# Side-chain swaps in a nanobody against a DUF4393 protein

Our target is a bacterial protein containing a DUF4393 domain, and our binder is a nanobody of 125 residues.

Here is the target: MMMGMDKPEDIAKLLPLSDIYKDLAQPAAKQVGGALESTAKVARLLLAPIEYLAAQSDRWQRYLTRIAEQVPEERRIEAHPQVAGPVLEGLRYVDENNVIADLFINLLARAIDRDRVSEAHPAFASIISQLSSDEAQIIFWLRKKRFLYRQYAAFNSEQKTFSAKQVIENEFPTNKLIFPENFAVYMDHLHSLNLAGIWQQGNQEPIFEGEAAIQTGVNITSYAQLTSFGSMFAQACVPEKLPDSIA

And here is the starting nanobody: EVQLLESGGGEVQPGGSLRLSCAASGFTFSKAIMSWYRQAPGKQREWVSTILTDGTTYYAESVKGRFTISRDNAKNTLYLQMSSLRAEDTAVYYCAKINTSGTYRVHSSEDLGRWGQGTLVTVKP

Folding the sequences together gives this model.
């Protein structure tokens, strides 16, 4: 008998909808105890369409099924509202085929998993909402290794100024991105979120020419890599497999 | 803009002493990490000493105990006091404003490393 079949309603019961939406009951909290309890029941009934829509919607049923497949029944716990609420809100506005939906689904799976709930940081839903699909792809690759990133600037000894910096080597496979030209800006954004960055490795290397050893430029060697917080985010949210943008 | 002018080089007998100076301009000296490097004829440039903004100093093993790096933030000047000089100390010595490991991606020219033209130190055989 397939009684262990992962039903979407079994996952839906783990979502603390009454706690997430208790503010609908807040205006009545000051009247009478019975009115407070009745208002909370009405709030659950008004929010029941969300749970009912999840059970009736093919899209939401697929999300809940995917979560059930990740979390064995014996490990399932109720999700904390601080995590579940923002995930549910984020999933409402994301196309199911977008990798960002996969990140939200994985985060929610961590939040209902007794063995992995420590990975479900409350900031992660907000962070996922700020990512493009290319940035998710970048984090996926950075989980595998750090990538060399080299820059060069020429120095004009008469003007005493440096030229614009040029990227002379980038080991990251930017051809995996929808917008390869945005790689550096994406890395700067991931840095602002404390997920990743490009950090200089070692001292900058001057370039000298002629017998007078006049400096004519500088080389800068850096690596694109995850932070510790970014590694935690990648482990919790980023799928084990992502399709190449070209494949 | 960023300028580093070394002085104080010259000829000296083994066991002698010299003091190198580096006049800095075009940047906020008190906020910069400063270093000395040297390059002997036919050899790669090597690091000699570094002084941090808080005055903490580091030395290459080959010069430790013989060289002292110091800074005067009021005069925008970096110093290298060299003593017990040896023939292998013969080199052109360079003052450097450096940007070291762990620095987030370089965005502006202010964060780019600058080396001076150097001052020759010759320790006679």
């Amino acid at each position: 008998m397939m009684m262990g079949m992962d039903k979407p309603e079994d996952i839906a019961k783990l979502l603390p909808l009454s706690d997430i939406y208790k503010d609908l009951a807040q205006p009545a909290a000051k009247q009478v105890g019975g009115a407070l309890e009745s208002t909370a029941k009405v709030a659950r009934l008004l929010l029941a369409p969300i749970e009912y829509l999840a059970a009736q919607s093919d899209r939401w049923q697929r999300y809940l099924t995917r979560i059930a497949e990740q979390v064995p029944e014996e490990r399932r716990i109720e999700a904390h509202p601080q995590v579940a609420g923002p995930v549910l809100e984020g999933l409402r506005y994301v196309d199911e085929n977008n990798v960002i939906a996969d990140l939200f689904i994985n985060l929610l799976a961590r939040a209902i998993d007794r063995d992995r709930v420590s990975e479900a940081h409350p900031a992660f839903a907000s962070i996922i909402s700020q990512l493009s699909s290319d940035e998710a792809q970048i984090i996926f690759w950075l989980r595998k290794k750090r990538f060399l990133y080299r820059q060069y600037a020429a120095f004009n000894s008469e003007q005493k100024t440096f030229s614009a910096k040029q990227v002379i080597e980038n080991e990251f496979p930017t051809n995996k991105l929808i917008f390869p030209e945005n790689f550096a800006v994406y890395m700067d954004h991931l840095h602002s979120l404390n997920l990743a960055g490009i950090w200089q490795q070692g001292n900058q290397e001057p370039i000298f020419e002629g017998e007078a050893a006049i400096q004519t430029g500088v080389n800068i060697t850096s690596y694109a890599q995850l932070t510790s917080f970014g590694s935690m985010f990648a482990q919790a949210c980023v799928p084990e497999k992502l399709p190449d943008s070209i494949a | 803009e960023v300028q580093l002018l070394e002085s104080g080089g010259g000829e000296v007998q083994p066991g002698g002493s010299l003091r190198l100076s580096c006049a800095a301009s075009g940047f906020t000296f008190s906020k910069a990490i400063m270093s000395w490097y040297r390059q002997a004829p036919g050899k790669q440039r090597e690091w000699v000493s570094t002084i941090l903004t808080d005055g903490t100093t580091y030395y290459a093993e080959s010069v430790k105990g013989r060289f002292t790096i110091s800074r005067d933030n009021a005069k925008n000047t970096l110093y290298l006091q060299m003593s017990s000089l040896r023939a292998e100390d013969t080199a052109v010595y360079y003052c450097a404003k450096i940007n070291t490991s762990g620095t987030y991606r370089v965005h502006s020219s202010e964060d780019l490393g600058r080396w001076g033209q150097g001052t020759l130190v010759t320790v006679k055989p």

The site lies mostly on the target's strands, which present hydrophobic residues such as F155, F162, I198 and I220 alongside polar Q200 and Q215. A helix contributes D188 and H191, and loops add K165, G202 and Q204.

Numbering runs sequentially along each chain, with no antibody scheme. Every swap falls in the nanobody's third binding loop, CDR3, and any residue numbered above 125 belongs to the target. All the structures and binding effects I describe are computed, with none tested by experiment.

## L112S

We begin with the starting design as the running best. Its L112, which rests against the target's F162, V218 and I220, becomes serine.

The predicted interface is likely worse than that of the running best, so leucine stays. The variant has no reliable placement on the target. I infer that a small, polar serine covers this hydrophobic patch poorly.

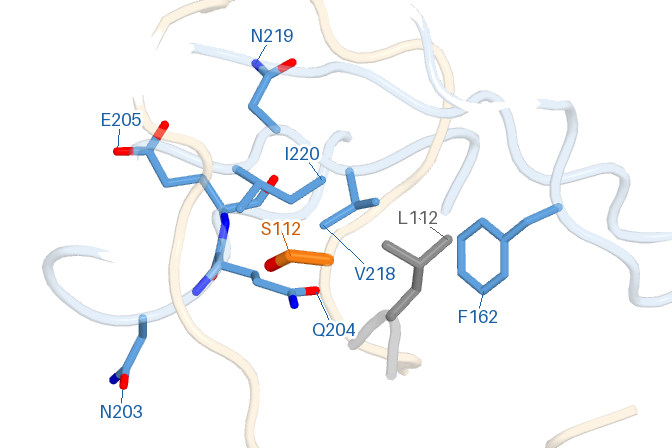
L112S overlaid on the earlier pose, with the old side chain gray, the new one orange, and target residues including F162, V218 and I220 blue. Each close-up shows one of several predicted models, with close polar atoms joined by dashes; a bond that most other predictions lack is treated as absent in the text.

## V106E+R114Y

The binder's V106 touches the target's K165, while R114 lies against F155 and hydrogen-bonds to Q215. They become glutamate and tyrosine.

With this pair, the nanobody ends up with better predicted binding, and we carry both forward. Y114 keeps the F155 contact, and the binder's H107 gains a hydrogen bond to Q200. E106 sits near the target's D188, an awkward meeting of negative charges. Aromatic packing may outweigh that repulsion, but we cannot separate the swaps.

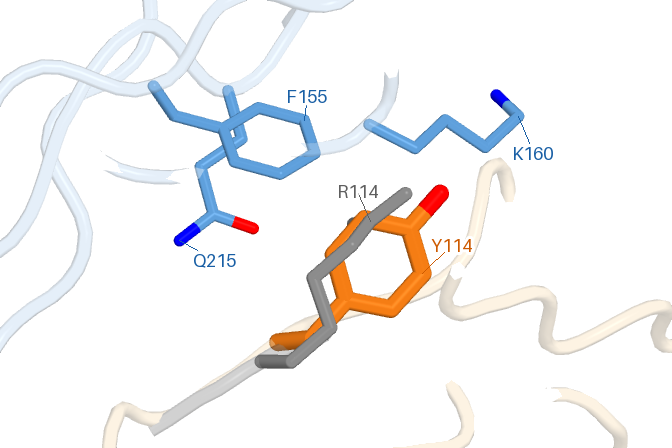
R114Y beside the target's F155, K160 and Q215.

## T103N+L112D

The binder's T103, paired backbone to backbone with the target's Q200, becomes asparagine. L112, touching F162 and V218, becomes aspartate.

Taken together, these swaps appear to disfavor modelled binding strongly, and neither stays. No dependable pose emerges. Burying a charge among hydrophobic residues is costly, so I suspect aspartate, though asparagine may contribute.

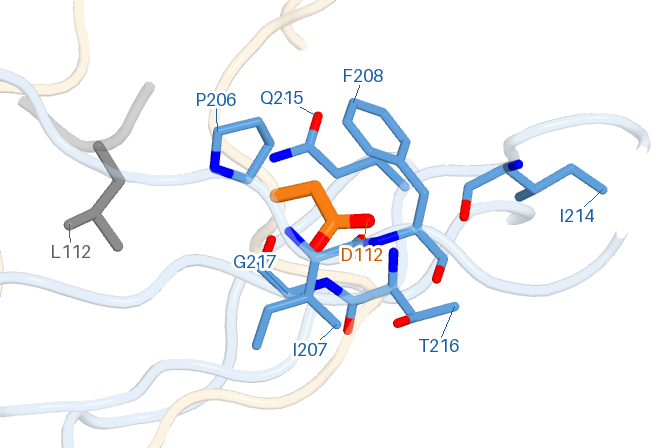
L112D overlaid on the earlier pose, with the target's P206, F208 and Q215.

## N99H+L112A

Now histidine replaces the binder's N99, which hydrogen-bonds to Q200 and touches Q204. Alanine replaces L112 against F162 and V218.

This variant is one to drop: it is predicted to bind far worse. Its position on the target is uncertain. Alanine may be too short to reach the patch, and histidine may disturb the polar contacts.

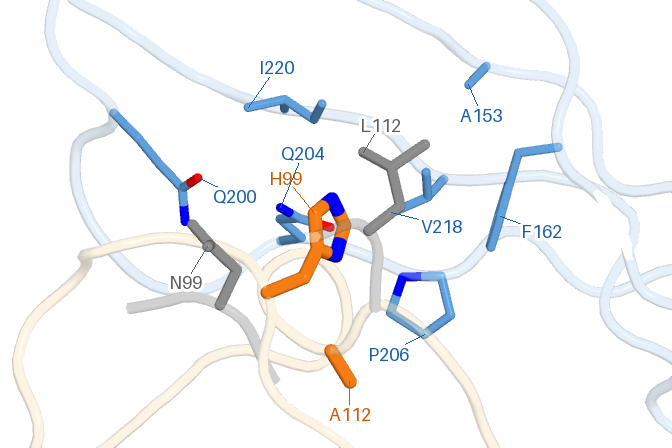
N99H+L112A overlaid on the earlier pose, with the target's F162, Q200, Q204 and V218.

## Y104F+Y114W

The binder's Y104 hydrogen-bonds to D188 and nestles against H191, G197, I198 and W199. Phenylalanine removes its hydroxyl, while tryptophan enlarges Y114, which rests on F155.

If I had to sum up the prediction, it would be far worse, so both tyrosines stay. There is no trustworthy pose to inspect. Losing the bond to D188 is a plausible cause, as is crowding from tryptophan.

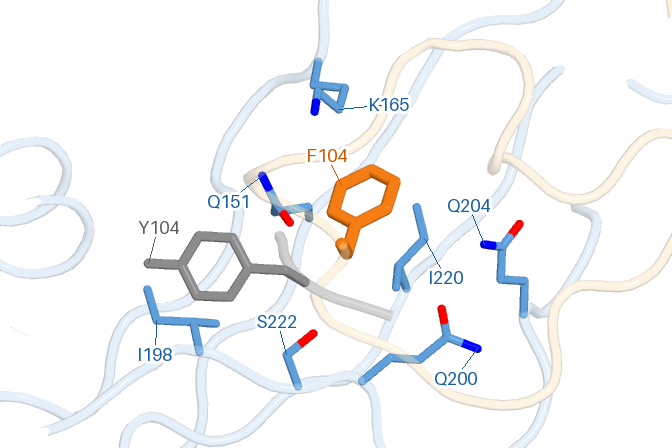
Y104F with the target's Q151, I198, Q200 and I220.

## G113L

Here we examine leucine in place of the binder's G113, whose backbone hydrogen-bonds to the target's Q204 and Q215.

Predicted binding is greatly diminished, and we leave the swap behind. The nanobody cannot be placed with confidence. Perhaps a bulky, greasy side chain fits badly beside these glutamines.

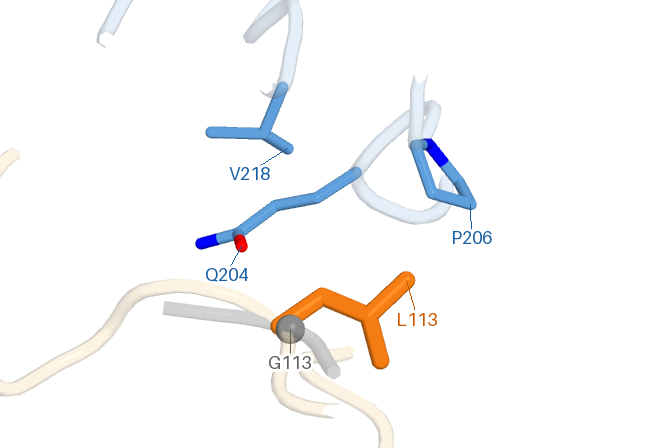
G113L near the target's Q204, P206 and V218.

## T100L+Y104M

The binder's T100, with a backbone hydrogen bond to Q200, becomes leucine. Y104, bonded to D188 and lying against H191 and W199, becomes methionine.

The modelled interface is likely far worse than that of the running best, which stands. The pose is unresolved. Methionine offers neither tyrosine's ring nor its hydroxyl, which could explain the loss, but T100L may share the blame.

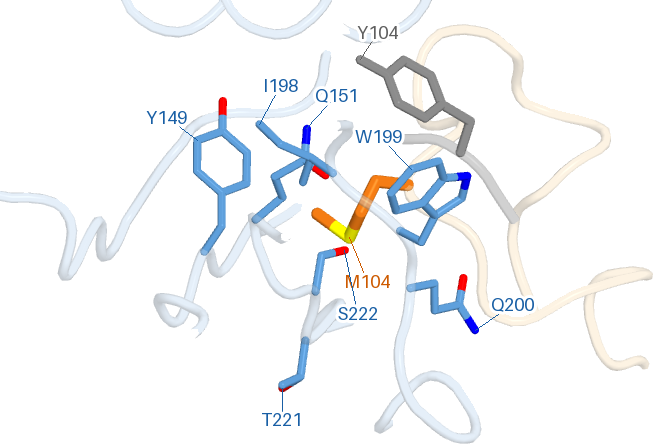
Y104M overlaid on the earlier pose, with the target's I198, W199 and Q200.

## T100H+L112D

This time histidine replaces the binder's T100 beside Q200, and aspartate replaces L112 against F162 and V218.

As for this pair, the nanobody ends up with far worse predicted binding, and we keep neither. Again the placement is unreliable. Both variants carrying L112D fare badly, which points toward the aspartate without isolating it.

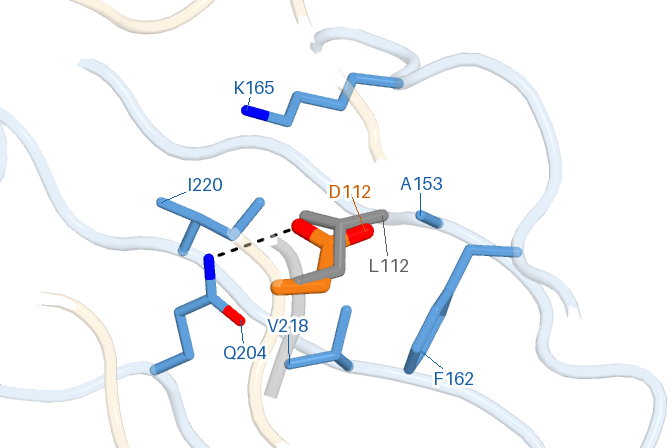
L112D with the target's A153, F162, V218 and I220.

## L112G

Glycine removes the binder's L112 side chain, the one touching F162 and V218, altogether.

Taken on its own, L112G appears to disfavor computed binding strongly, so leucine remains. No convincing pose results. Glycine probably leaves the patch uncovered, and it may also loosen the loop.

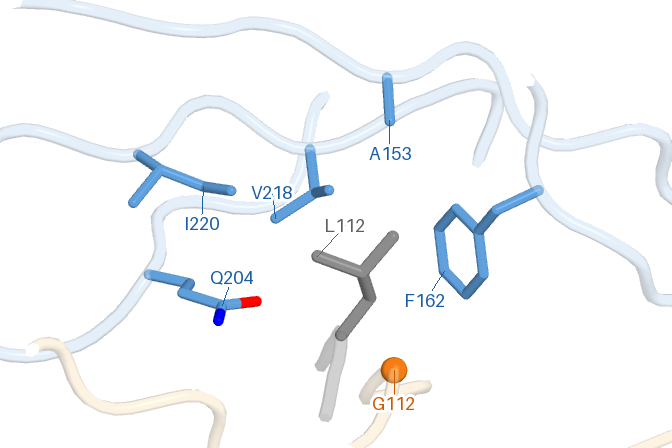
L112G overlaid on the earlier pose, with the target's F162, V218 and I220.

## H107Y+G113D

The binder's H107 touches K165 and I220 and hydrogen-bonds to Q200 and, through backbone, to K165. It becomes tyrosine, while G113, bonded to Q204 and Q215, becomes aspartate.

This variant is a keeper, predicted to bind better. Y107 retains both hydrogen bonds and the I220 contact, and reaches Q151. D113 keeps its backbone bonds and settles against Q204, which the binder's N99 stops touching.

So position 113 can accept a side chain, and polar aspartate may suit the glutamines better than leucine does. Either swap could supply the gain.

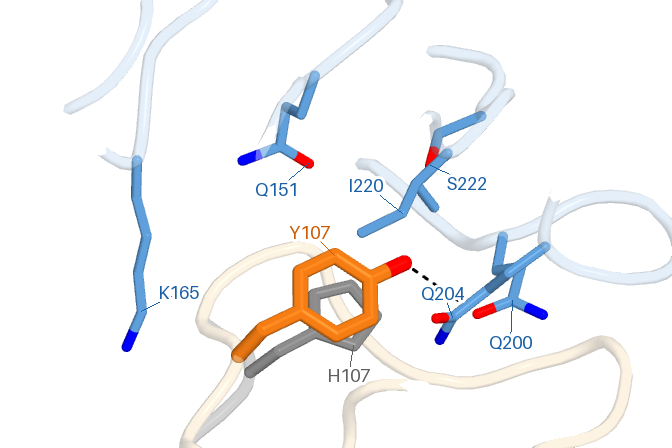
H107Y among the target's Q151, K165, Q200 and I220.

## S101K+S108A

The binder's S101 hydrogen-bonds to the backbone of the target's G202, while S108 only grazes K165. They become lysine and alanine.

In a word, the prediction is worse, and both serines stay. K101 merely brushes Q200, A108 remains marginal, and the binder's T100 loses its backbone bond to Q200. The likeliest cost is losing a small hydroxyl that fits close against the target's loop.

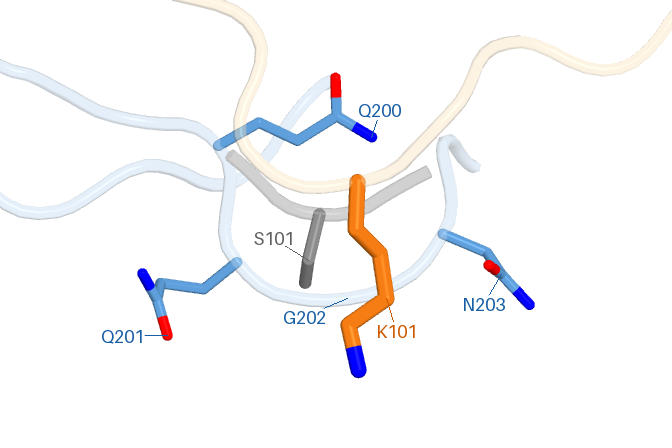
S101K beside the target's Q200, Q201, G202 and N203.

## D111Y+L112I

Here we examine tyrosine at the binder's D111, which has a backbone hydrogen bond to Q204, together with isoleucine at L112, currently against F162.

Expected binding is sharply diminished, so we discard the pair. The modelled pose is too uncertain to read. Isoleucine is hydrophobic but branches nearer the backbone, so shape may matter. Equally, trading an acid for a large ring may be the trouble.

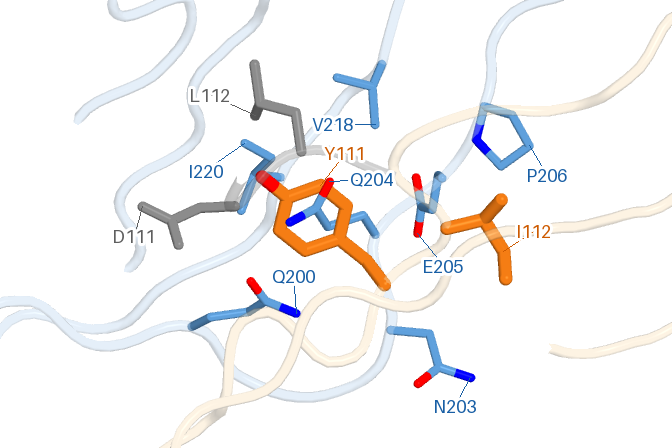
D111Y+L112I overlaid on the earlier pose, with the target's Q204, V218 and I220.

## R105M

The binder's R105 forms a salt bridge with D188, touches Y149 and I198, and makes backbone hydrogen bonds to Q151 and I198. It becomes methionine.

The predicted interface is likely better than that of the running best, and we carry M105 forward. It preserves the backbone pairing with I198 and lies across I198, Q200 and I220. The binder's E106 no longer sits close to D188, and the target's K165 gains a backbone bond from E106, a salt bridge with D111 and contact with L112. Meanwhile, the binder's Y104 loses I198 and Y107 loses Q151.

My reading is that a flexible, nonpolar side chain suits this strand surface, and that the rearranged contacts repay the lost salt bridge.

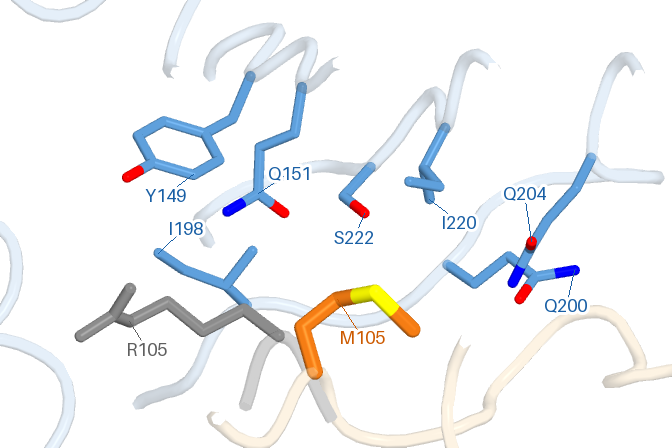
R105M with the target's Y149, I198, Q200 and I220.

## Y107D+L112Y

The binder's Y107, now only skimming K165, A184 and D188, becomes aspartate. L112, surrounded by A153, F162, K165, V218 and I220, becomes tyrosine.

This one we drop, as it is expected to bind worse. Yet D107 forms a salt bridge with K165, and Y112 keeps leucine's contacts while bonding to the backbone of S163. Elsewhere, the binder's V2 and Q3 lose K160, and M105 loses its packing against I198. Accommodating the new pair may shift the nanobody at the expense of those contacts.

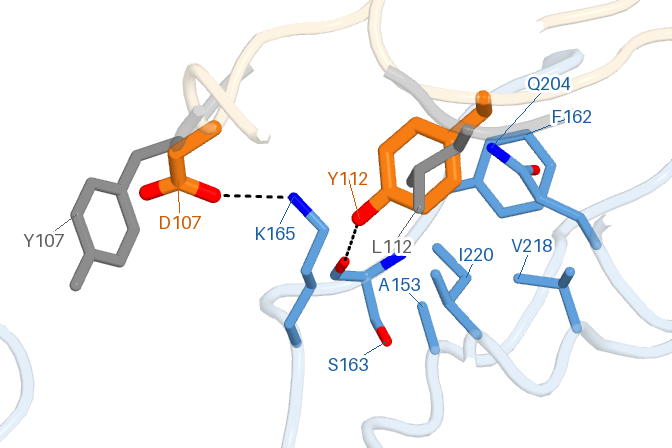
Y107D+L112Y with the target's F162, S163, K165 and I220.

## G102K

The binder's G102 pairs its backbone with that of the target's Q200. It becomes lysine.

By itself, this swap appears to disfavor predicted binding heavily, and glycine stays. K102 makes only glancing contact with W199 and Q200, and the pairing disappears. The binder's S101 lets go of G202, while M105 trades I220 for A184. Glycine probably permits a close approach or a backbone shape that lysine cannot match.

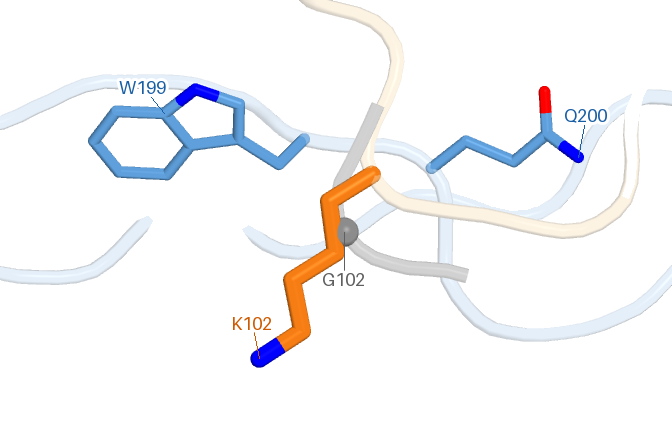
G102K beside the target's W199 and Q200.

## T103M

Next door, the binder's T103 also pairs with the backbone of Q200. It becomes methionine.

With T103M, the nanobody ends up with worse computed binding, so we retain threonine. M103 keeps the pairing and adds packing against Q200 and I220, so the contacts do not explain the result.

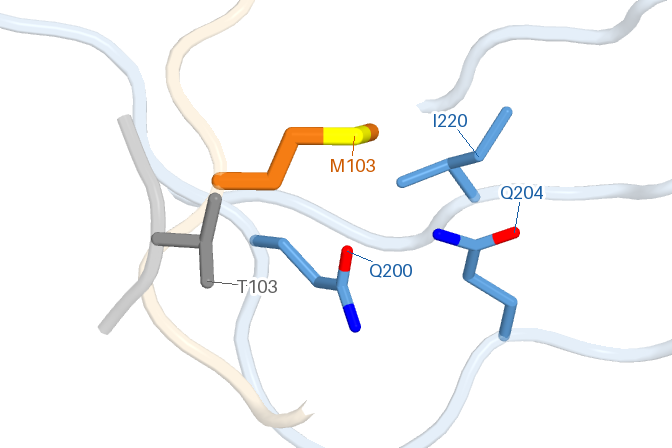
T103M with the target's Q200, Q204 and I220.

## M105R+E106T

The binder's M105, lying across I198, Q200 and I220, returns to arginine. E106, with its backbone bond to K165, becomes threonine.

My one word for this prediction is worse, and the running best stands. R105 recovers the D188 salt bridge, while T106 scarcely reaches K165 or D188. The binder's Y104 regains I198 and Y107 engages K165, but D111 and L112 lose K165, and V2 loses its bond to K160. This fits a preference for methionine at 105, although threonine may contribute.

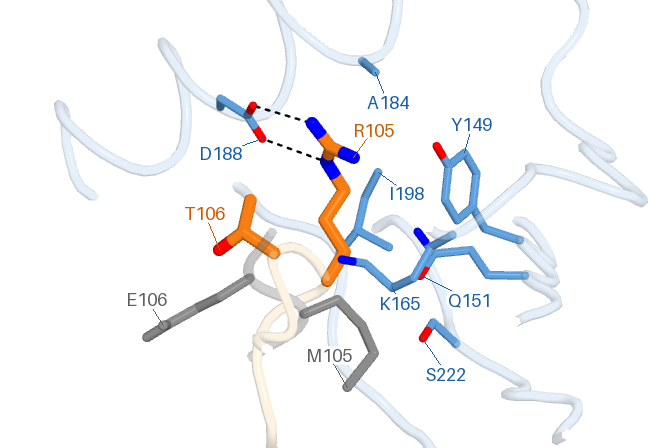
M105R+E106T with the target's Y149, K165, D188 and I198.

## R105M+V106E+H107Y+G113D+R114Y

These swaps together give the best design overall. It is predicted to bind far better than the start, with moderate confidence in its modelled interface.

Here is its sequence: EVQLLESGGGEVQPGGSLRLSCAASGFTFSKAIMSWYRQAPGKQREWVSTILTDGTTYYAESVKGRFTISRDNAKNTLYLQMSSLRAEDTAVYYCAKINTSGTYMEYSSEDLDYWGQGTLVTVKP

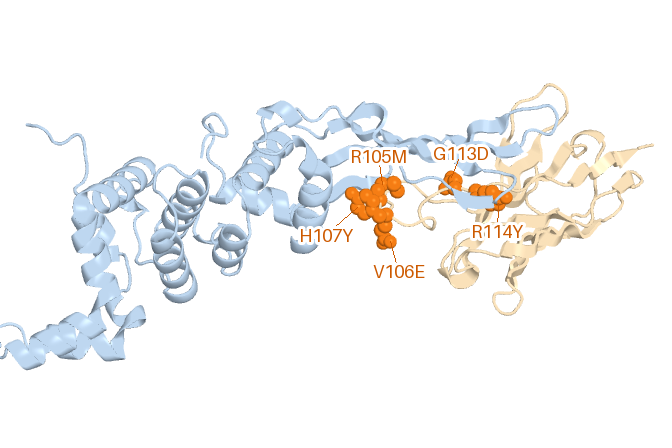
The whole final complex, with the target pale blue, the binder pale orange and the side chains that differ from the start as orange spheres.

So what does this target want? The predictions favor a CDR3 whose backbone pairs with the target's strand at I198 and Q200, with serine at binder position 101, glycine at 102 and threonine at 103. They favor methionine over arginine at 105. They also favor tyrosine at 104, reaching D188, although its replacements are tested only in pairs.

At binder position 112, they favor leucine on the hydrophobic patch around F162, V218 and I220. Nearby, the binder's D111 meets K165, D113 sits against Q204, and Y114 covers F155 and F162, though none is tested alone. The unchanged framework adds W115 against P206 and F208, and the N-terminus against K160.

The predictions argue against small or charged residues at 112, lysine at 102, methionine at 103 and leucine at 113. They favor preserving the fit of the whole loop, since an added salt bridge or extra packing can still come with weaker predicted binding.